Mutations in a minibinder against an Anaeromyxobacter response regulator receiver protein

The target is a response regulator receiver protein from Anaeromyxobacter.

Target sequence: MQAVQPPSTTPEARDPARARPLVLHVEDDEATRYLVARLLTRGGFDVVGAATGREALARLEDRPDAIVLDVKLPDITGFQLCRHLRGDPRSASVPIIHLSASHPLPEDQRYGLAVGADAYLVHPVDGAVLTETLRRLMDRSTGHPPPPQAG

Starting binder sequence: SPPKSEIEYIEKLMEKFKRNFRERLEAMKNGGASSEAIYAFKAYFRIQLNYFEELLEYLKRRA

A model of the two together, with the target as the first chain:
């Protein structure tokens, strides 16, 4: 039945004209946004921040190459946001990582992956781990054909 | 931007981070968060605060 991959597997892949990959970081805490931006910049990424789910959706016009989501946001949960992003053609195939301080339990991780995230990391995270995870996920979306099957 | 203005911005972020930590920790306890979640959150706070302190020391030496 589904022999052909959905059209969303490639549309939001890395922008080849961009010198550094762009990460959208969605986090309501200003201090955490600052620190993660510094870690990502040192890792070779440009970063745009969003403090709410609503702001994150507006930032899709920047065409991010990857998205890093906190679970706790003031307007919706990061889980709800992830589900929305997977349904939006602009972001449906863009790598998504959950990065959470307040939802560290295995059931949180299972649920985050089930709603569509490609990875789930728990604070405190080493900047090298975050950037290595992002690189692996982006390499899969730009350098290799998409997997032929889902679940 | 100039190191002095960045130092002042980071100092303000650190104070907000400390205040937000205390509020969120209390909310987690009142909401019945597991001891594992509380422990992880405290560890997160200590590591991030230490990073701010080290960054601030580095920048002050250059100023």
């Amino acid at each position: 039945m589904q022999a052909v991959q959905p059209p969303s597997t490639t549309p939001e892949a890395r922008d080849p004209a961009r010198a550094r990959p762009l990460v959208l970081h969605v986090e309501d805490d200003e201090a955490t946004r600052y620190l993660v931006a510094r870690l990502l910049t040192r890792g070779g990424f440009d970063v745009v921040g969003a403090a709410t789910g609503r702001e994150a959706l507006a930032r899709l016009e920047d065409r991010p190459d990857a998205i890093v989501l906190d679970v706790k946001l003031p307007d919706i949960t990061g889980f709800q946001l992830c589900r929305h992003l997977r349904g939006d053609p602009r972001s449906a195939s863009v790598p998504i990582i959950h990065l959470s301080a307040s939802h560290p339990l295995p059931e949180d991780q299972r649920y985050g992956l089930a709603v569509g995230a490609d990875a789930y990391l728990v604070h405190p995270v080493d900047g090298a781990v975050l950037t290595e995870t992002l690189r692996r996920l982006m390499d899969r979306s730009t350098g290799h054909p998409p997997p032929p099957q889902a679940g | 931007s100039p190191p002095k203005s960045e130092i002042e911005y980071i100092e303000k972020l650190m104070e907000k981070f400390k205040r937000n930590f205390r509020e969120r920790l209390e909310a987690m306890k009142n909401g019945g968060a597991s001891s594992e979640a509380i422990y992880a959150f405290k560890a997160y706070f200590r590591i991030q605060l230490n990073y701010f302190e080290e960054l601030l020391e580095y920048l002050k030496r250059r100023a």

All structures and effects described here are computed predictions, and none has been confirmed by experiment.

The first variant carries I47L, in the binder's second helix, and the modelled interface is essentially unchanged. Leucine rests against the target's Pro124 just as isoleucine does, so either shape seems acceptable. A salt bridge also appears between binder Arg24 and target Asp28, without net benefit. The starting design remains the baseline.

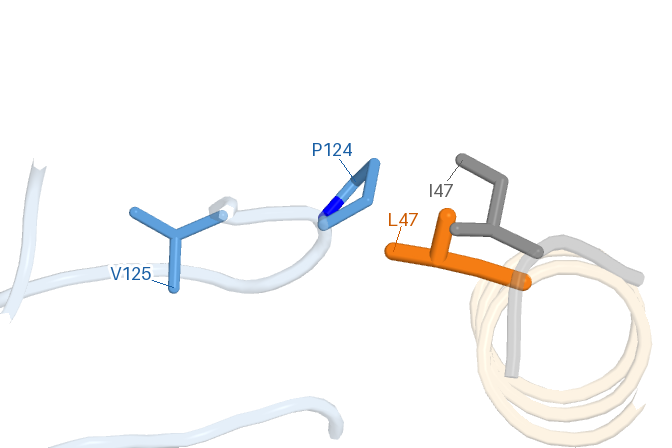
I47L beside target Pro124 and Val125, with the old side chain in gray, the new one in orange and target residues in blue. Each close-up shows one of several predicted models, with close polar atoms joined by dashes; the text follows the consensus of the predictions, so the two can differ.

F21Y, in the first helix, has no appreciable predicted effect. Neither ring makes lasting contact with the target, so the added hydroxyl has no evident partner there. The mutation is not kept.

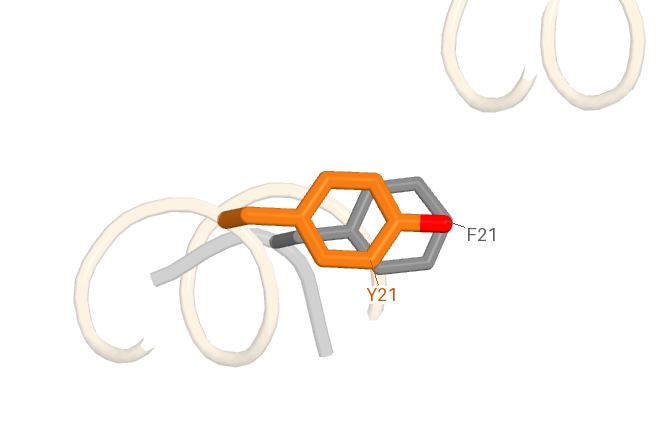
F21Y, with no target residue near enough to draw.

With Y51W, the modelled interface deteriorates. The binder's Tyr51 lies against target Leu35, whereas the tryptophan variant cannot be placed reliably on the target. The broader ring system may fit poorly here, though no dependable structure shows this. Tyrosine stays.

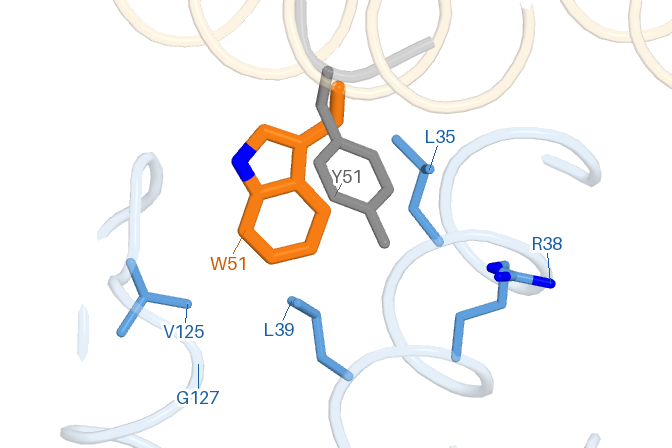
Y51W laid onto the earlier pose, near target Leu35, Arg38, Leu39 and Val125.

R24Q is predicted to destabilize the complex and is dropped. Arg24, in the binder's first helix, only grazes target Lys72 and Ser102, yet with glutamine the binding position becomes uncertain. Such light contacts do not explain the loss, although arginine's reach or charge may matter.

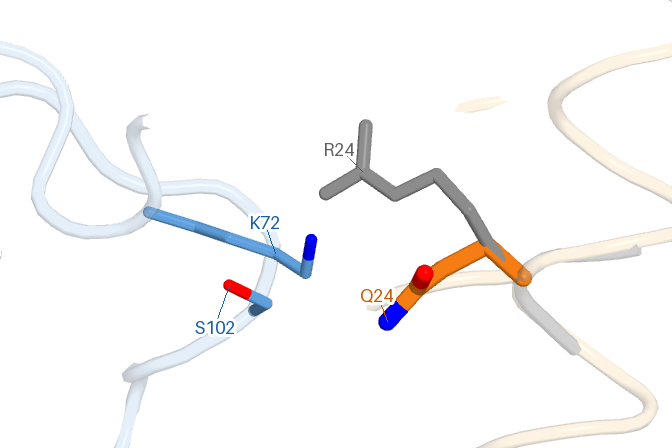
R24Q laid onto the earlier pose, near target Lys72 and Ser102.

Q48W, in the second helix, improves the modelled interface. Glutamine touches target Leu35, and tryptophan keeps that contact while extending to Leu39 and His123. Covering more of this largely nonpolar patch probably outweighs the loss of packing between binder Tyr44 and target Pro124. This variant becomes the baseline.

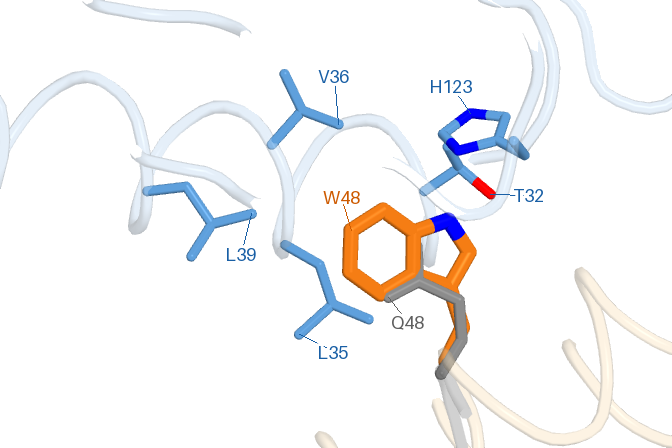
Q48W among target Thr32, Leu35, Val36, Leu39 and His123.

Further along that helix, L55V is predicted to destabilize the complex. Valine still meets target Arg38, but binder Arg24 loses its contact with target Lys72, and binder Ala40 its contact with target Pro104. The shorter side chain, which is also less suited to a helix, may shift how the binder sits. Leucine is retained.

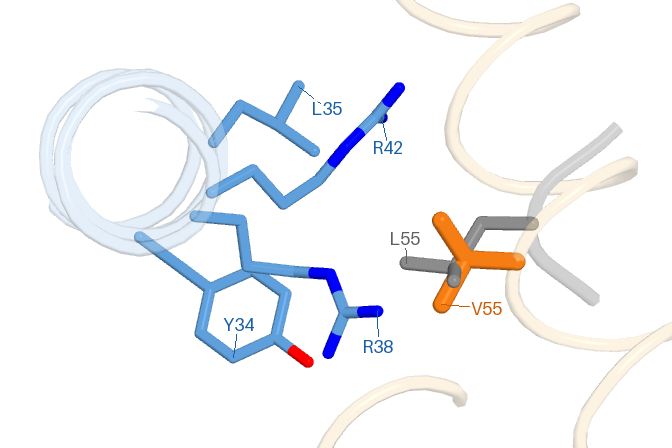
L55V near target Tyr34, Leu35, Arg38 and Arg42.

The modelled interface deteriorates with Y51L. Leucine preserves the packing on target Leu35, and binder Leu55 gains contact with target Tyr34, while binder Arg24 leaves target Lys72. Nonpolar contact with Leu35 seems to be only part of what position 51 needs, and tyrosine's length or polar tip may contribute. The baseline stands.

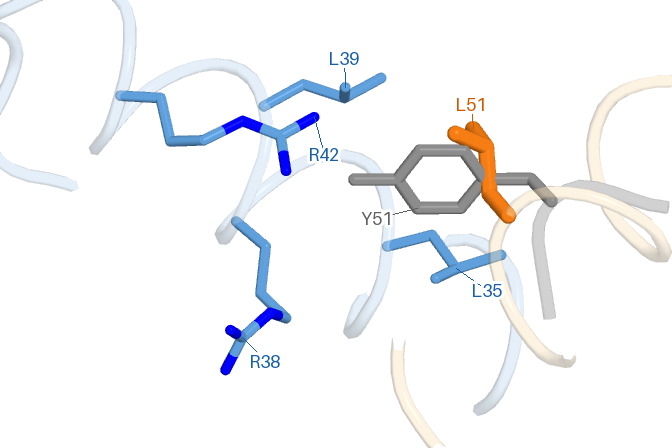
Y51L near target Leu35, Arg38, Leu39 and Arg42.

I10D, in the first helix, is predicted to destabilize the complex severely. The binder's Ile10 packs against the ring of target Tyr34, and with aspartate no trustworthy arrangement emerges. A likely cause is that a short, charged group supplies little nonpolar surface and is costly to shield from water. Isoleucine stays.

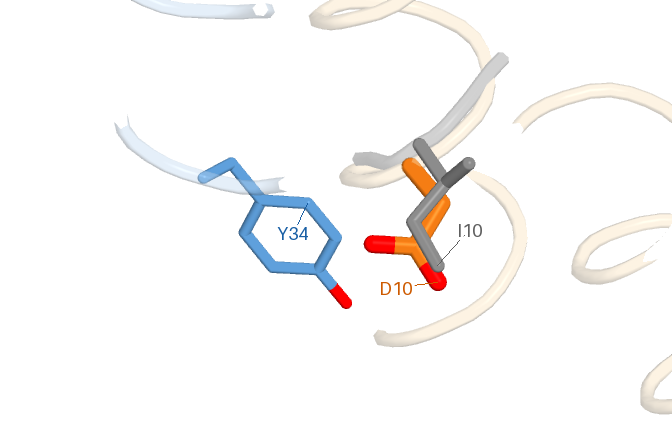
I10D laid onto the earlier pose, beside target Tyr34.

With I47T, the modelled interface improves. Threonine sits against target Pro124 as isoleucine does, so the contacts do not account for the gain. A smaller, partly polar side chain may simply suit the spot beside this target loop. Thr47 joins Trp48 in the baseline.

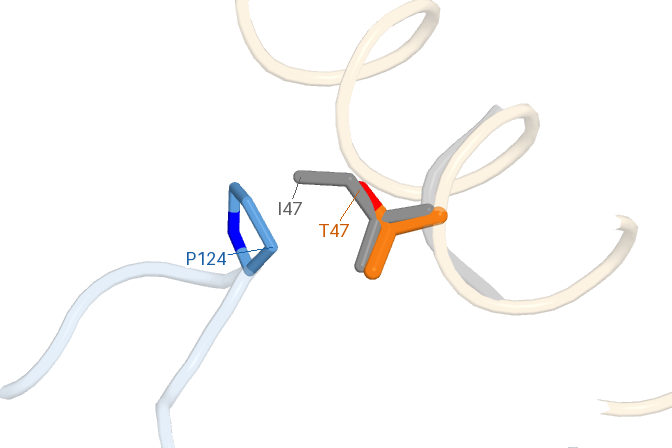
I47T beside target Pro124.

The combination N20R/F21Y/W48N is predicted to stabilize the complex. In the binder's first helix, Asn20 hydrogen-bonds to target Asp29, whereas Arg20 forms salt bridges with both Asp28 and Asp29, a natural match for this acidic loop. Tyr21 still has no lasting target contact. Asn48 keeps target Leu35 but gives up tryptophan's contacts with Leu39 and His123. Elsewhere, binder Phe52 gains packing on target Tyr34, and binder Arg24 loses a hydrogen bond to target Ser102. The salt bridges are a plausible source of the gain, but no mutation can be credited individually. All three enter the baseline.

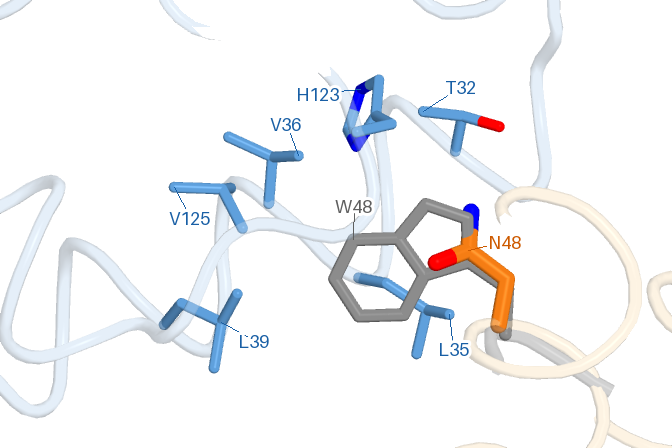
W48N among target Thr32, Leu35, Leu39 and His123.

Y51R improves the modelled interface and is carried forward. Arginine maintains tyrosine's packing on target Leu35 and adds a hydrogen bond to the backbone of target Val125. This suggests that the position rewards a long, slender side chain with a hydrogen-bond donor at its tip. Leucine has no donor and tryptophan holds its own in a rigid ring, although both are tested on earlier baselines.

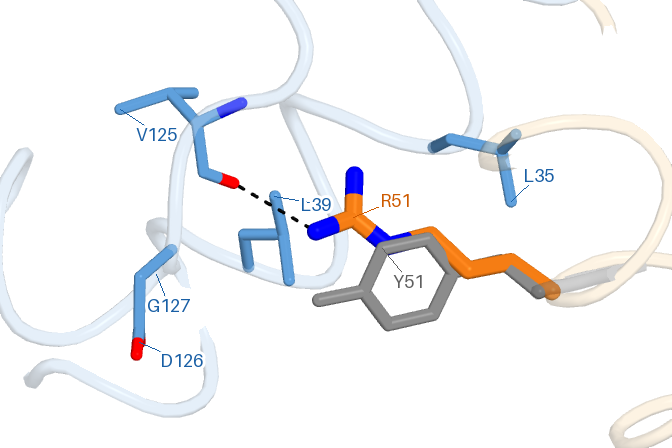
Y51R near target Leu35, Leu39, Val125 and Asp126.

Under R20L/E36K/N48L, the modelled interface deteriorates sharply. In the baseline, binder Arg20 pairs with target Asp28 and Asp29, binder Glu36 lies against target Leu105, and binder Asn48 touches target Leu35. The variant has no reliable placement, so its contacts are unknown. Leucine at position 20 cannot form the salt bridges, but the charge reversal at 36 or the loss of the amide at 48 could also be responsible. None is kept.

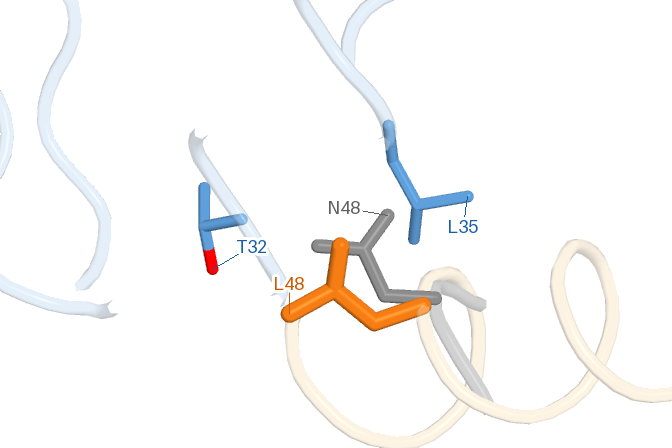
N48L laid onto the earlier pose, near target Thr32 and Leu35.

A37K/N48L/F52Y, all in the second helix, is predicted to destabilize the complex greatly, and the binder settles in a different pose. Binder Ala37 only brushes target Ser102 and Pro104, whereas Lys37 packs on target Leu105 and Glu107 and forms a salt bridge with the latter. Binder Leu48 leaves target Leu35 for His123 and Pro124. Binder Tyr52 touches target Pro124, abandoning phenylalanine's seat on Ala31, Tyr34 and Leu35. The new contacts apparently fail to replace the packing on the target helix. N48L is shared with the preceding variant, but neither isolates it. The baseline is unchanged.

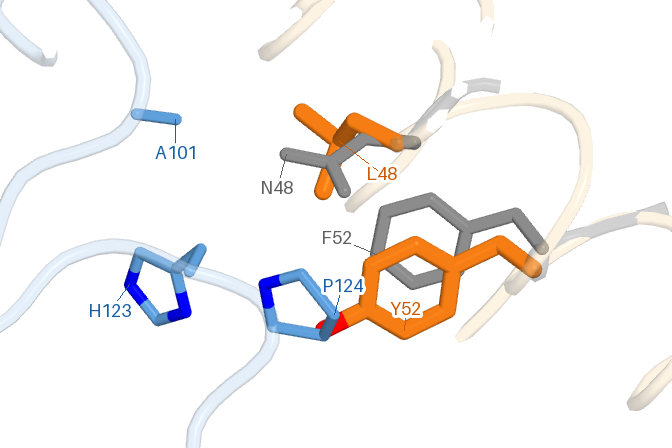
F52Y and N48L near target Ala101, His123 and Pro124, with the old binder laid onto the new pose.

Applied to the current baseline, L55V makes the modelled interface deteriorate again. Binder Leu55 now spans target Tyr34 and Arg38, while valine reaches only Arg38. The same result on two backgrounds suggests that leucine's extra length is useful, and it stays.

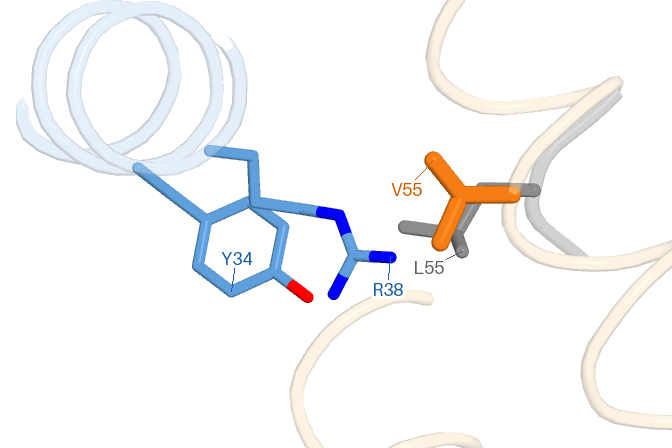
L55V beside target Tyr34 and Arg38.

Y58E leaves the predicted stability about where it is. Near the end of the binder's second helix, neither tyrosine nor glutamate engages the target consistently, which probably explains why such different chemistry is tolerated. The mutation is not adopted.

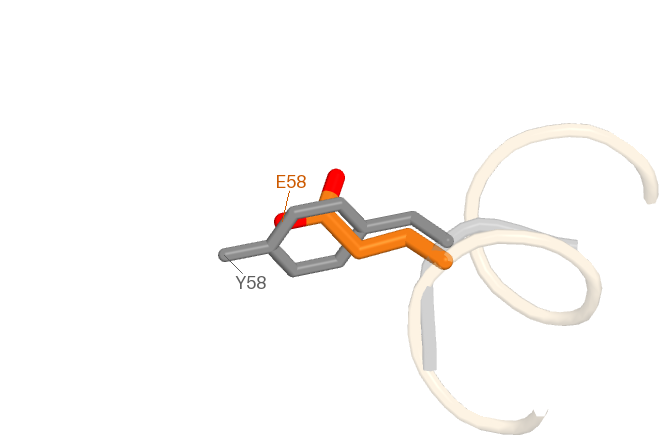
Y58E, with no target residue close enough to show.

K60R is likewise neutral in the model and is set aside. It exchanges one positive side chain for another in the second helix, and neither has a persistent partner on the target.

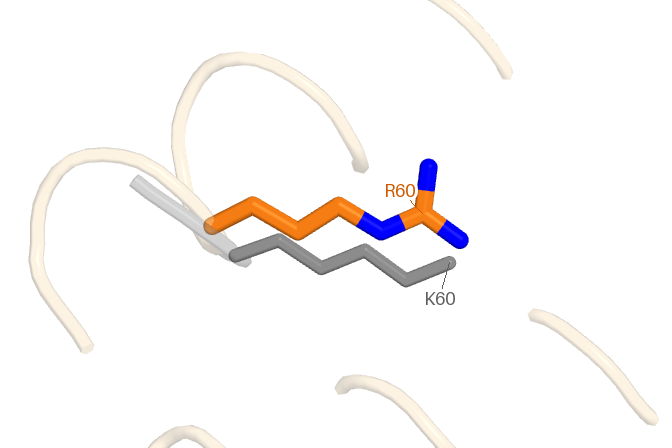
K60R, with no target residue within drawing range.

With Y9K, in the first helix, the modelled interface holds roughly steady. Binder Tyr9 packs on target Tyr34 and hydrogen-bonds to target Glu30. Lysine keeps the packing, presumably through its carbon chain, but loses the hydrogen bond, which therefore seems dispensable. The baseline retains tyrosine.

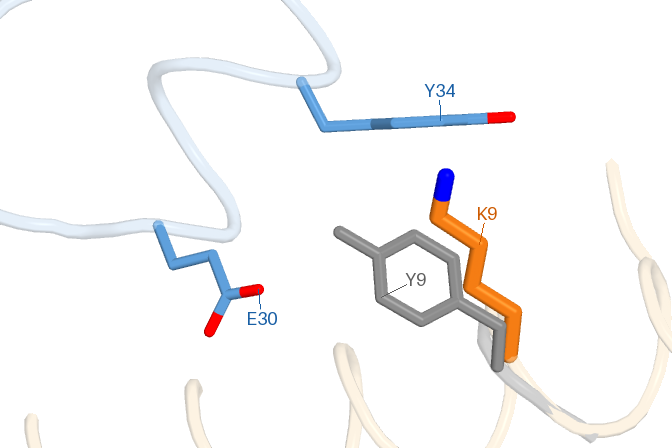
Y9K beside target Glu30 and Tyr34.

The best design overall is the baseline established by Y51R, which differs from the start by N20R/F21Y/I47T/Q48N/Y51R. Its interface is modelled with confidence and is predicted to be far better than the starting one.

Final binder sequence: SPPKSEIEYIEKLMEKFKRRYRERLEAMKNGGASSEAIYAFKAYFRTNLNRFEELLEYLKRRA

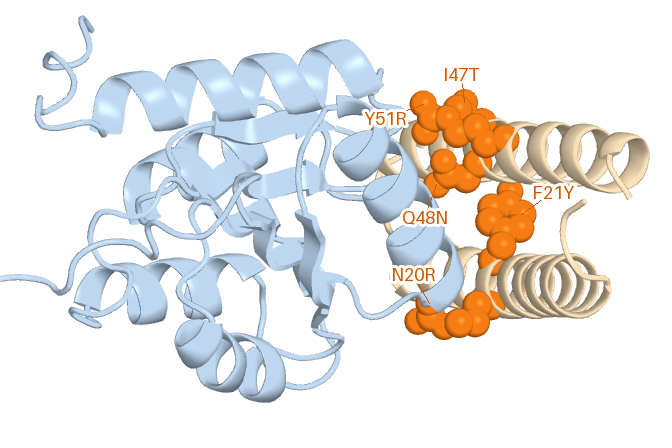
The final complex, with the target in pale blue, the binder in pale orange and side chains that differ from the start as orange spheres.

For this target, the predictions favor nonpolar packing along the helix bearing Ala31, Tyr34, Leu35 and Arg38. Binder Ile10, Leu13, Phe17, Phe52 and Leu55 supply it, with mutations supporting a hydrophobic residue at 10 and leucine over valine at 55. Binder Ala40, Phe41 and Tyr44 cover the target loops around Pro104, Ala101 and His123, and Tyr44 hydrogen-bonds to target Thr32, though these positions are untested.

Around that core, the favored design sets positive side chains against acidic ones: binder Lys16 with target Glu30, and binder Arg20 with target Asp28 and Asp29. Arginine is preferred at binder position 51, where it crosses target Leu35 to reach the Val125 backbone, and over glutamine at 24, near target Ser102. Threonine suits binder position 47, against target Pro124. Position 48 is less settled, since tryptophan helps on its own and asparagine arrives only with other mutations. Binder positions 9, 21, 58 and 60 tolerate the substitutions tried.

The predictions argue against aspartate at binder position 10, glutamine at 24, tryptophan or leucine at 51, and valine at 55. They also disfavor both combinations containing N48L, without establishing which mutation is responsible.